# Reading a nanobody interface on dihydrodiol dehydrogenase

## A strand with an arginine in it

One arginine gives this site its character. It is a positive charge on a strand that otherwise offers mostly small, polar and greasy side chains, so a binder here has to satisfy a charge and cover a hydrophobic surface at once. The target is dihydrodiol dehydrogenase from Actinomycetes, possibly a single domain of it.

Target sequence: MKPVGEPITVANEFTEVVVQRVDTRNGSRLLITAPRTGQSISLDALEVEALTWQNPRTLAAMVGNSRAPLLPDEPEGRDDGLA

The binder is a nanobody, numbered here sequentially along the chain.

Starting binder sequence: QVQLQESGGGLVQAGGSLRLSCAASERLSDILAMGWFRQGPGKEREFAAAIELVVDITYYADSVKGRFTISRDNDKNTVYLQMNSLKPDDTAVYYCAADDNIDGVNVYRPKDYKYWGQGTQVTVSS

Predicted complex (target, then binder):
């Protein structure tokens, strides 16, 4: 994962996110990090484009269901690192 | 495939210091996050500290803030945990963990880390 350019901080009185373009073998992505929660995700170009089709109601539902995905995570089996 | 090797554990008196090292078999530029978790006697494994290596952001458990410092040396593919003002409650096996998943991570969640070291014992005597 190769960072490209300077990171961008987007913040308000409630939260802060750091956005970093990264280059991978499969193309460029946006790495989005929320330092206050320790959460990060990277989005490819199709995922970023999908955001442009959303509306304020969809985004409000995501914010109202904070710290959880709208759809459940897929099971990953034993993943505590010691088992 | 990331292999992790911890070192620097041992016995120390309360108030003392230790520095743990975690050497990775891959370049740190290929790793999204590295963290330290610890497991005391009869306790569950708990988060101690982490670093997001792409954006260089550090994270600490409340119980270690101000006493522990995580840092990196890219040339040595190594992450360090400097532990100062050690207390008997810091006695634990300390595990290094890493995640190279490009999709993301929550640095506090052990299950988000795919690779783990064998652990190094830290014992703090009163």
């Amino acid at each position: 994962m190769k960072p490209v350019g300077e990171p961008i901080t987007v913040a308000n009185e409630f939260t802060e996110v750091v956005v970093q373009r990264v280059d991978t073998r499969n193309g460029s992505r946006l790495l989005i990090t929320a330092p206050r929660t320790g959460q990060s995700i990277s989005l490819d170009a199709l995922e970023v484009e999908a955001l442009t089709w959303q509306n304020p109601r969809t985004l409000a539902a995501m914010v109202g269901n904070s710290r959880a995905p709208l759809l459940p995570d897929e099971p990953e089996g034993r993943d505590d690192g010691l088992a | 495939q990331v292999q992790l090797q911890e070192s620097g554990g041992g016995l120390v008196q309360a108030g003392g210091s230790l520095r743990l090292s975690c050497a990775a078999s891959e370049r740190l530029s290929d790793i999204l996050a590295m963290g330290w978790f610890r497991q005391g006697p009869g306790k569950e494994r708990e988060f101690a500290a982490a670093i997001e290596l792409v954006v260089d952001i550090t994270y600490y458990a409340d119980s270690v803030k101000g006493r522990f410092t995580i840092s990196r040396d890219n040339d040595k593919n190594t992450v360090y945990l400097q532990m100062n003002s050690l207390k008997p409650d810091d006695t634990a096996v300390y595990y290094c963990a890493a995640d190279d998943n490009i999709d993301g991570v929550n640095v506090y969640r052990p299950k988000d880390y795919k690779y783990w070291g064998q652990g190094t014992q830290v014992t703090v005597s009163s």

The arginine is R29. In the starting model, binder D103 forms a salt bridge with it, while neighboring I102 packs on target M1 and R29. The rest of CDR3 runs along target residues G38 to S42, largely through backbone hydrogen bonds. CDR2 covers the hydrophobic side: V54 on M1 and L31, V55 on Q20, I57 on V18 and P35, and Y59 on P35 and G38, with E52 hydrogen-bonded to T33. Structures and outcomes alike are a prediction model's view of the interface; nothing here was measured in a lab.

## The R29 contact and the root of CDR3

The first variant is S29T/Y59L/I102R/D103E, spread over all three CDRs. One would expect it to bind the target more weakly than the starting binder, so the start remains the parent. D103 loses its salt bridge with R29 and its backbone pairing with S42, and E103 makes only marginal contact with I41 and S42. R102 still packs on M1 but no longer on R29, and L59 keeps P35 but drops G38. A likely contributor is I102R, which brings a second positive charge close to R29, though four edits arrived together and none can be blamed alone.

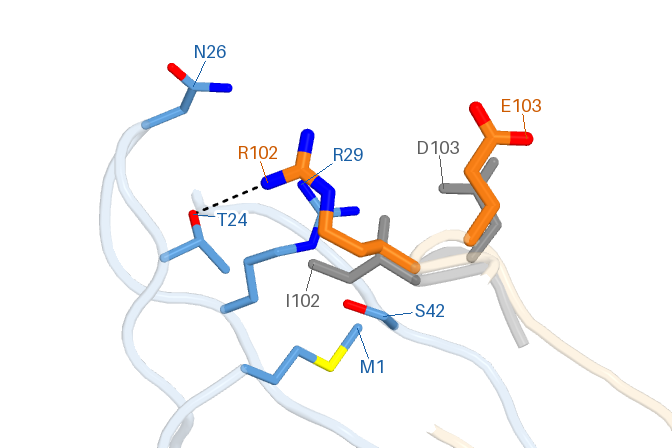
Close-up of I102R and D103E, with the old side chains in gray, the new ones in orange and target residues M1, T24, N26, R29 and S42 in blue. In every panel, a dashed line is a polar contact in that particular model; a bond that most other predictions lack is treated as absent in the text.

Next comes D99E, near the start of CDR3, which lengthens an acidic side chain by one carbon. Applied to this binder, it is predicted to yield a tighter binder of the target, and it becomes the new parent. Neither D99 nor E99 has a steady contact with the target, so the contacts do not explain the gain.

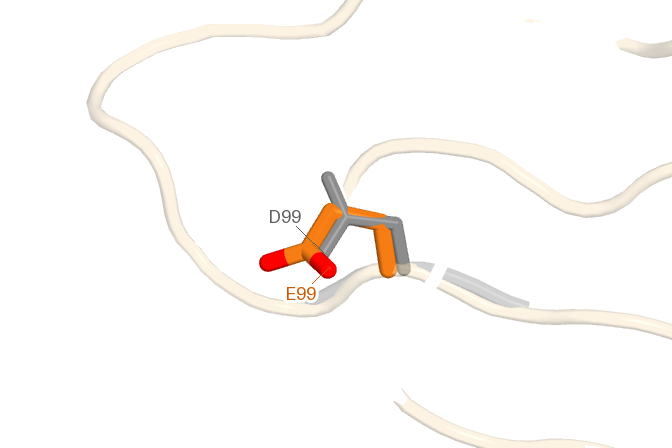
Close-up of D99E, where no target residue is close enough to be drawn.

I102V trims one carbon from the side chain beside R29. In the model's estimate the edit seems to hurt binding, and the parent stays as it was. V102 keeps every listed contact of I102: packing on M1 and R29, and a backbone hydrogen bond to S42. What changes is size, so the loss may reflect a little less hydrophobic surface buried there.

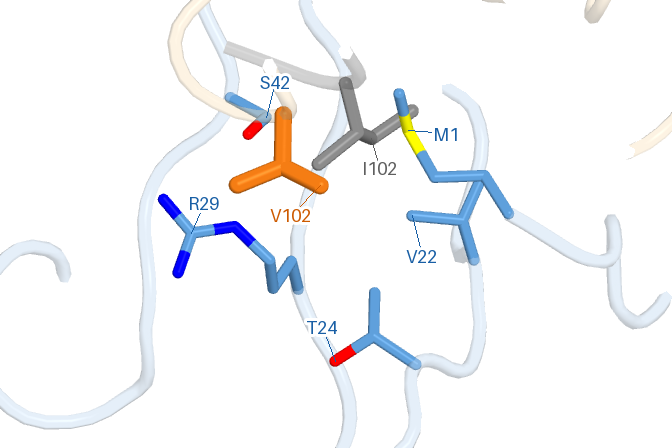
Close-up of I102V, with target residues M1, V22, T24, R29 and S42.

## CDR2 over Q20, and CDR3 beside S40

V55Y puts a large aromatic ring in the middle of CDR2, where V55 packs on target Q20. With the parent as the baseline, the edit is predicted to lower affinity for the target by a wide margin, and it is not carried forward. The model no longer places the binder with confidence, so there are no new contacts to read. The bulk of tyrosine may simply be too much for this spot.

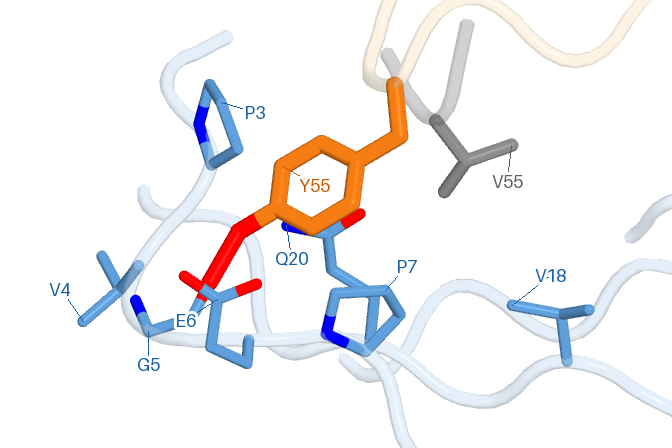
Close-up of V55Y, with target residues P3, V4, G5, E6, P7, V18 and Q20.

V105H changes a CDR3 residue that meets target S40 through its backbone. The predicted effect on binding is positive, and H105 enters the parent. The backbone pairing with S40 survives, although a second backbone hydrogen bond to S40 goes. Nearby, I102 gains packing and backbone pairing with S42 but no longer packs on R29, while D103 gives up its own pairing with S42. These gains and losses offset one another, and they don't account for the improvement.

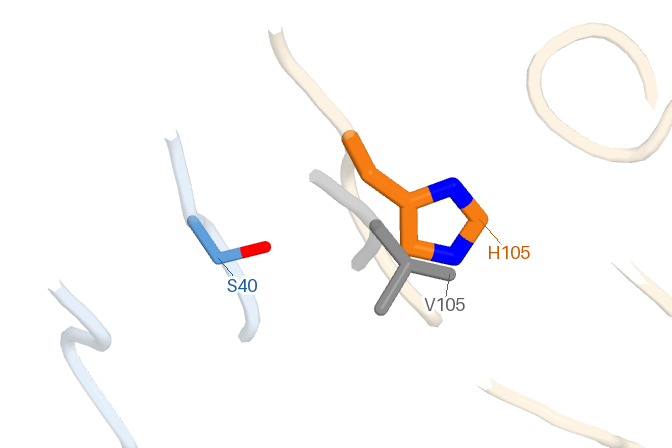
Close-up of V105H, with target residue S40.

## The far end of CDR3, and CDR2 again

K111E reverses a charge near the end of CDR3. One would expect this variant to bind the target just as tightly as the parent, which is kept. K111 packs on target D79 in the starting model, but in the current parent it has no steady contact, and neither does E111. With no firm partner on the target, the reversed charge probably has little to act on.

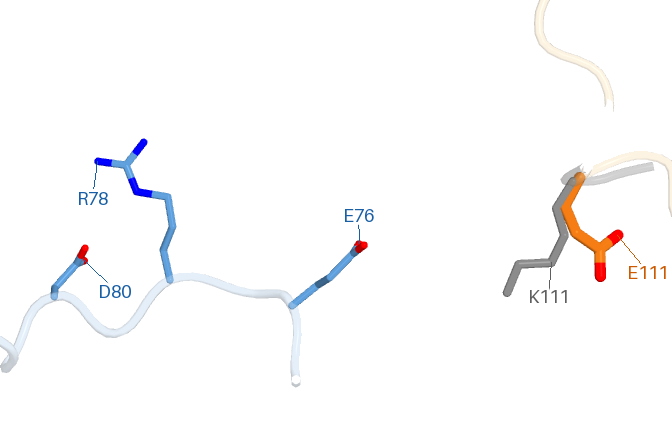
Close-up of K111E, with target residues E76, R78 and D80.

V55L returns to the center of CDR2 with a modestly larger aliphatic side chain. Applied to this binder, it yields a predicted equivalent of the parent, so V55 stays for now. L55 reaches P7 and V18 as well as Q20, while E52 stops packing on T33 but keeps its hydrogen bond there. The added hydrophobic contact may be offset by that loss.

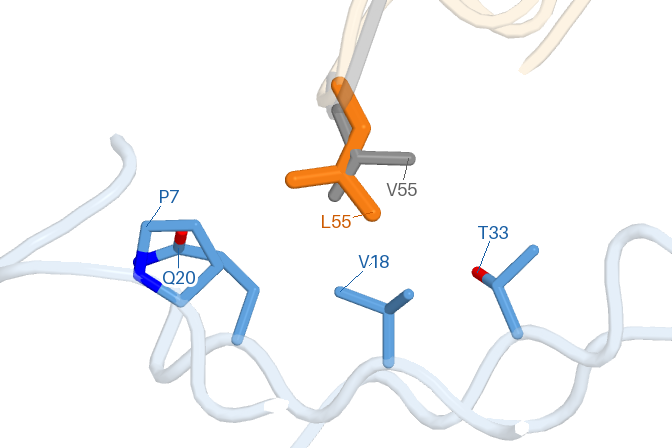
Close-up of V55L, with target residues P7, V18, Q20 and T33.

E52I replaces the CDR2 acid that hydrogen-bonds to target T33 with a greasy side chain. By the model's reckoning the edit seems to hurt binding, and E52 is retained. I52 only grazes L31, T33 and S40. L32 picks up packing on M1, and V54 trades L31 for P3 and V22, but these contacts do not compensate. Isoleucine cannot form the side-chain hydrogen bond that E52 gives T33, which is the probable reason.

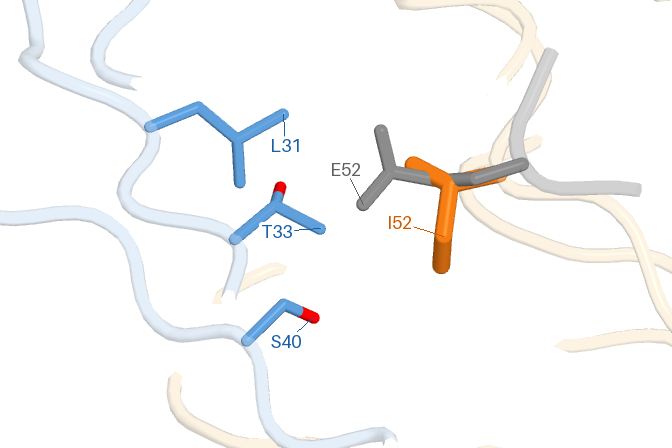
Close-up of E52I, with target residues L31, T33 and S40.

## CDR2 and the S40 strand together

V55L/G104L/H105F/V107A combines the CDR2 leucine with three CDR3 edits. With the parent as the baseline, the set is predicted to raise affinity for the target, and all four edits are carried forward. L55 again packs on P7, V18 and Q20. L104 now packs on I41, where G104 made only slight contact. F105 and A107 keep their backbone pairings with S40 and G38, though A107 loses V107's packing on G38. Added hydrophobic cover probably helps, but V55L alone was neutral, and this variant cannot divide the credit among the other three.

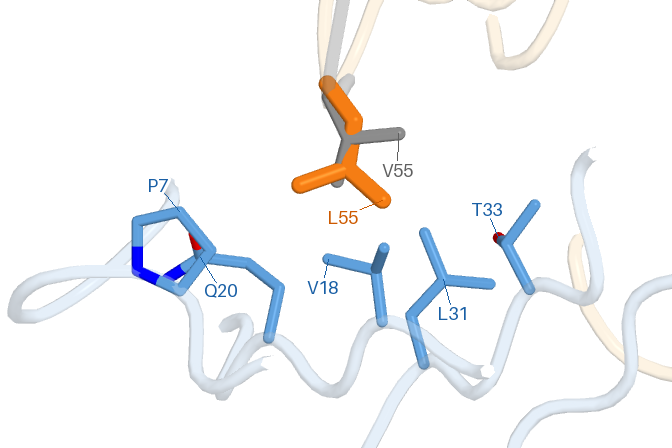
Close-up of V55L within the four-edit variant, with target residues P7, V18, Q20, L31 and T33.

## The hydrophobic patch at M1 and L31

V54I adds one carbon to the CDR2 side chain that lies on target M1 and L31. Its predicted effect on binding is neutral, and the parent keeps V54. I54 packs on the same two residues. Both side chains are aliphatic and similar in size, so the patch apparently accepts either.

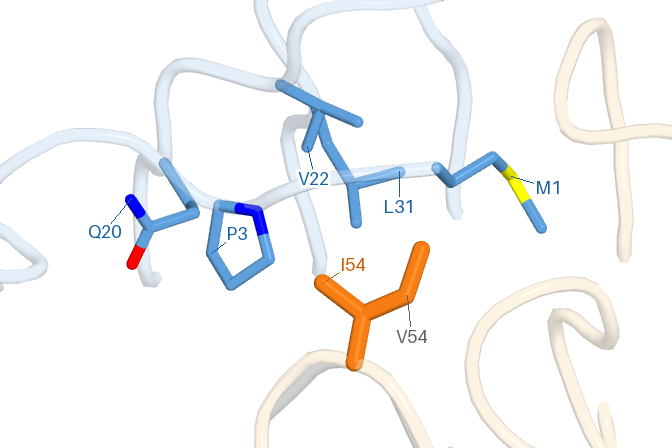
Close-up of V54I, with target residues M1, P3, Q20, V22 and L31.

L32F places an aromatic ring in CDR1 beside the same patch. One would expect this variant to bind the target just as tightly as the parent, which is unchanged. F32 packs on M1 as well as L31, and F105 gains a backbone hydrogen bond to S40. Against that, D30 loses its side-chain hydrogen bond to the backbone of M1. The exchange looks roughly even.

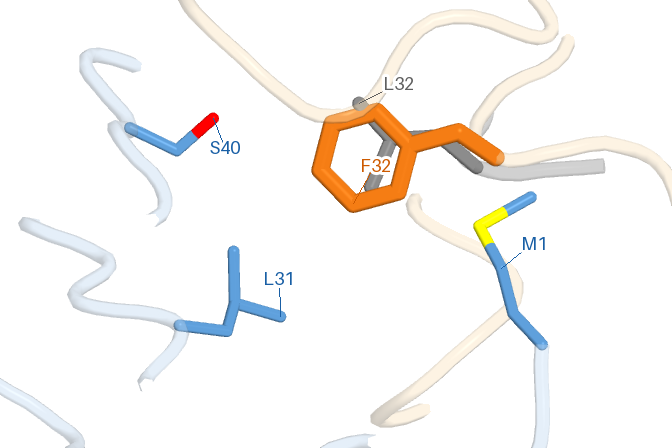
Close-up of L32F, with target residues M1, L31 and S40.

## The aromatic pair and I57 around P35

Y59I/L104V/Y108E/R109W removes two tyrosines that pack around target P35, T37 and G38, and adds a tryptophan at a residue that only skims Q39. Applied to this binder, the set yields a looser predicted binder of the target, and none of it is kept. I59 holds G38 but loses P35, E108 merely brushes T37, and V104 still packs on I41. N106 also drops its hydrogen bond to the backbone of T37. Trading aromatic Y108 for a charged side chain is a plausible cause, but the four edits are not separated.

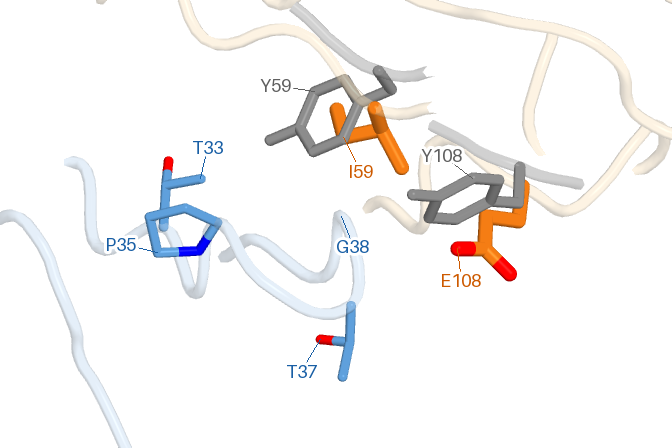
Close-up of Y59I and Y108E, with target residues T33, P35, T37 and G38.

I57A cuts back the CDR2 side chain that packs on target T33 and P35. The edit seems, on prediction, to hurt binding, so I57 stays. A57 has no steady contact with the target, and E52 loses its hydrogen bond to T33 as well. Alanine is probably too small to cover this hydrophobic spot.

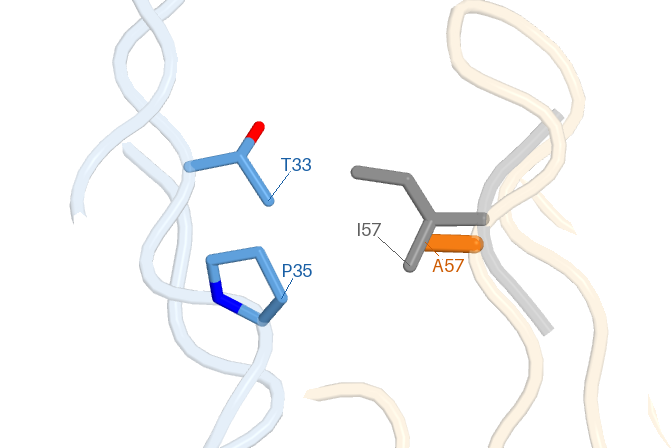
Close-up of I57A, with target residues T33 and P35.

## CDR3 along Q39 and I41

P110Q swaps a proline for a polar, more flexible residue late in CDR3. With the parent as the baseline, it is predicted to keep affinity for the target where it was, and P110 is retained. Neither residue has a steady contact with the target, which fits the lack of effect.

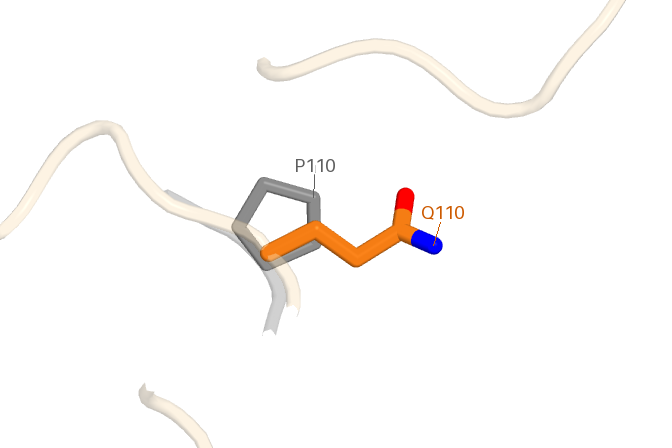
Close-up of P110Q, where no target residue is close enough to be drawn.

V54K/D100E/F105Y/N106L touches the M1 and L31 patch as well as the CDR3 stretch beside S40 and Q39. The predicted effect on binding is strongly negative, and the parent stands. No reliable placement emerges, so the new side chains have no contacts to interpret. V54K would set a charge against a hydrophobic patch, and N106L gives up a side chain that hydrogen-bonds to Q39 and the backbone of T37. Either could contribute, but the variant does not say which matters.

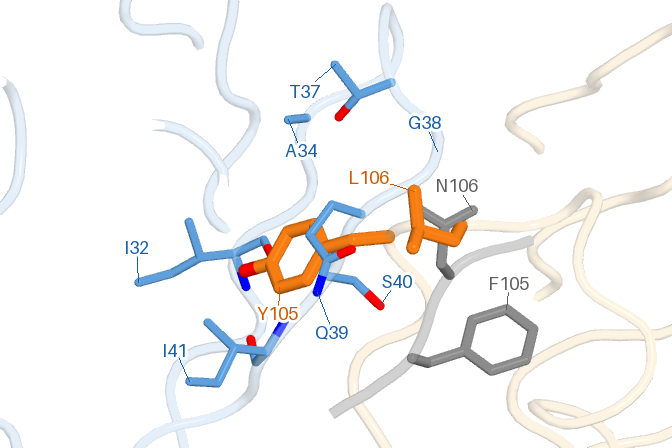
Close-up of N106L and F105Y, with the variant laid onto the earlier design's pose and target residues I32, A34, T37, G38, Q39, S40 and I41.

L104G takes the CDR3 leucine that packs on target I41 back to glycine. One would expect this variant to bind the target more weakly than the parent, which keeps L104. G104 only skims S40 and I41, and D30 and D103 lose hydrogen bonds to M1 and S42. Glycine has no side chain to cover I41, the likeliest reason for the drop. In this background, then, the leucine appears to earn its place.

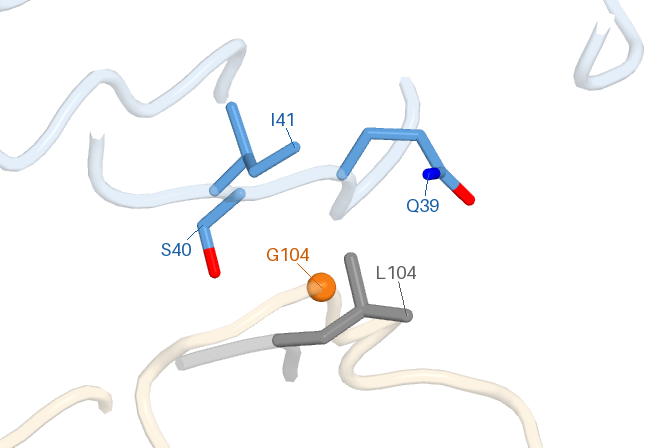
Close-up of L104G, with target residues Q39, S40 and I41.

N106H changes the side chain that bonds to Q39 and to the backbone of T37. Applied to this binder, it yields a looser predicted binder of the target, and N106 remains. H106 still packs on Q39, but both side-chain hydrogen bonds are gone. Their loss is the simplest explanation, since the packing persists.

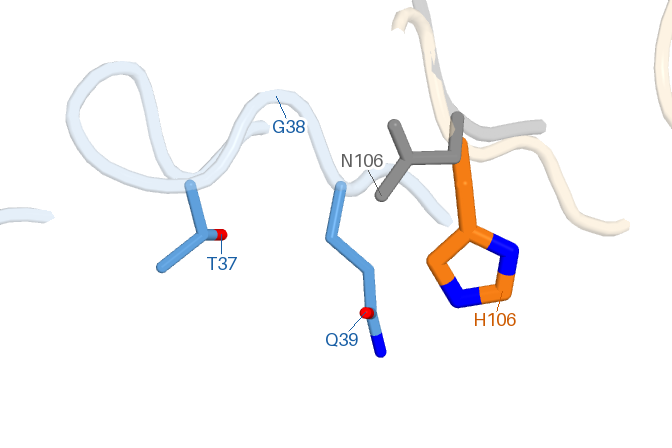
Close-up of N106H, with target residues T37, G38 and Q39.

I102H/D103Q/A107N/R109T returns to the R29 contact and extends down CDR3. The set seems, in the model's view, to hurt binding, and the parent is unchanged. H102 has no steady contact, whereas I102 packs on M1 and S42. Q103 gains hydrogen bonds to E47 and the backbone of S42, and N107 gains one to the backbone of G38, yet the salt bridge with R29 disappears. Neutral glutamine cannot replace the charge of D103, a probable part of the loss, though the edits remain entangled.

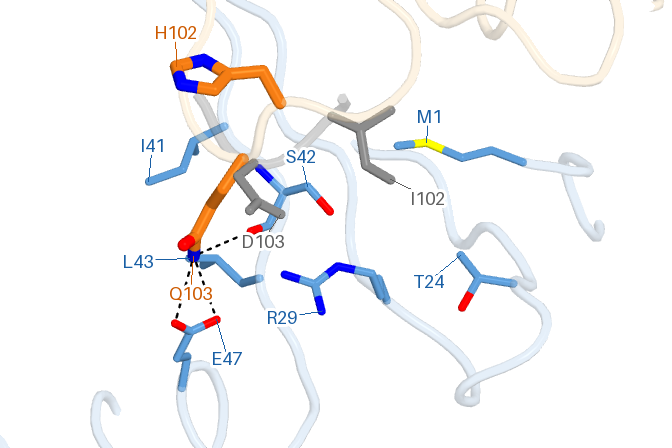
Close-up of D103Q and I102H, with target residues M1, T24, R29, I41, S42, L43 and E47.

The best design overall is therefore the parent carrying V55L, D99E, G104L, V105F and V107A relative to the start. It is predicted to bind far better than the starting binder, with a confidently modelled interface, but whether it really binds is unknown.

Final binder sequence: QVQLQESGGGLVQAGGSLRLSCAASERLSDILAMGWFRQGPGKEREFAAAIELVLDITYYADSVKGRFTISRDNDKNTVYLQMNSLKPDDTAVYYCAAEDNIDLFNAYRPKDYKYWGQGTQVTVSS

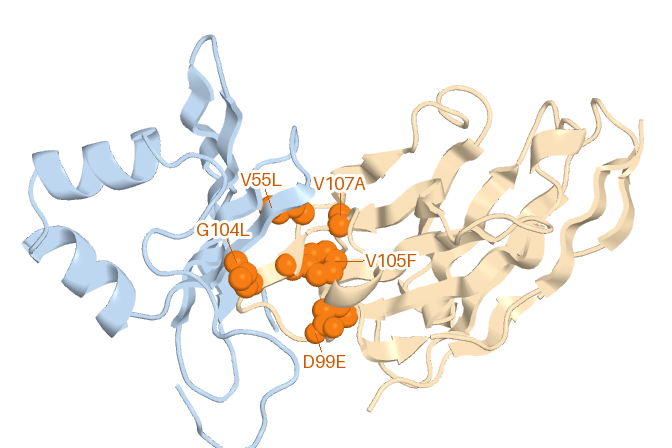
The whole final complex, with the target in pale blue, the binder in pale orange and the side chains that differ from the start as orange spheres.

## What this target wants from a binder

The predictions favor an acid facing R29, with a full-sized aliphatic side chain beside it. Aspartate at 103 holds the salt bridge; glutamate and glutamine both lost it, though always alongside other edits. At 102, isoleucine is preferred: valine alone cost affinity, and arginine and histidine appeared only in weaker combinations.

Over the hydrophobic side, I57 needs its bulk, and position 54 accepts valine or isoleucine, while lysine there came only in a failing group. Position 55 tolerates valine or leucine but not tyrosine, and position 32 takes leucine or phenylalanine. Among these greasy contacts, E52 should stay polar for T33.

Along CDR3, leucine at 104 covers I41 better than glycine, and asparagine at 106 serves Q39 and T37 better than histidine. Keeping the tyrosines at 59 and 108 is sensible but less certain, because they were changed only in groups. Position 105 improved with histidine; phenylalanine arrived in a helpful set, so its own share is unknown, as is that of alanine at 107.

Positions 110 and 111 look permissive, while D99E helps for reasons the contacts do not show. Above all, the predictions advise against oversized rings at 55, lost hydrogen bonds at 52 and 106, and shortened side chains at 57, 102 and 104.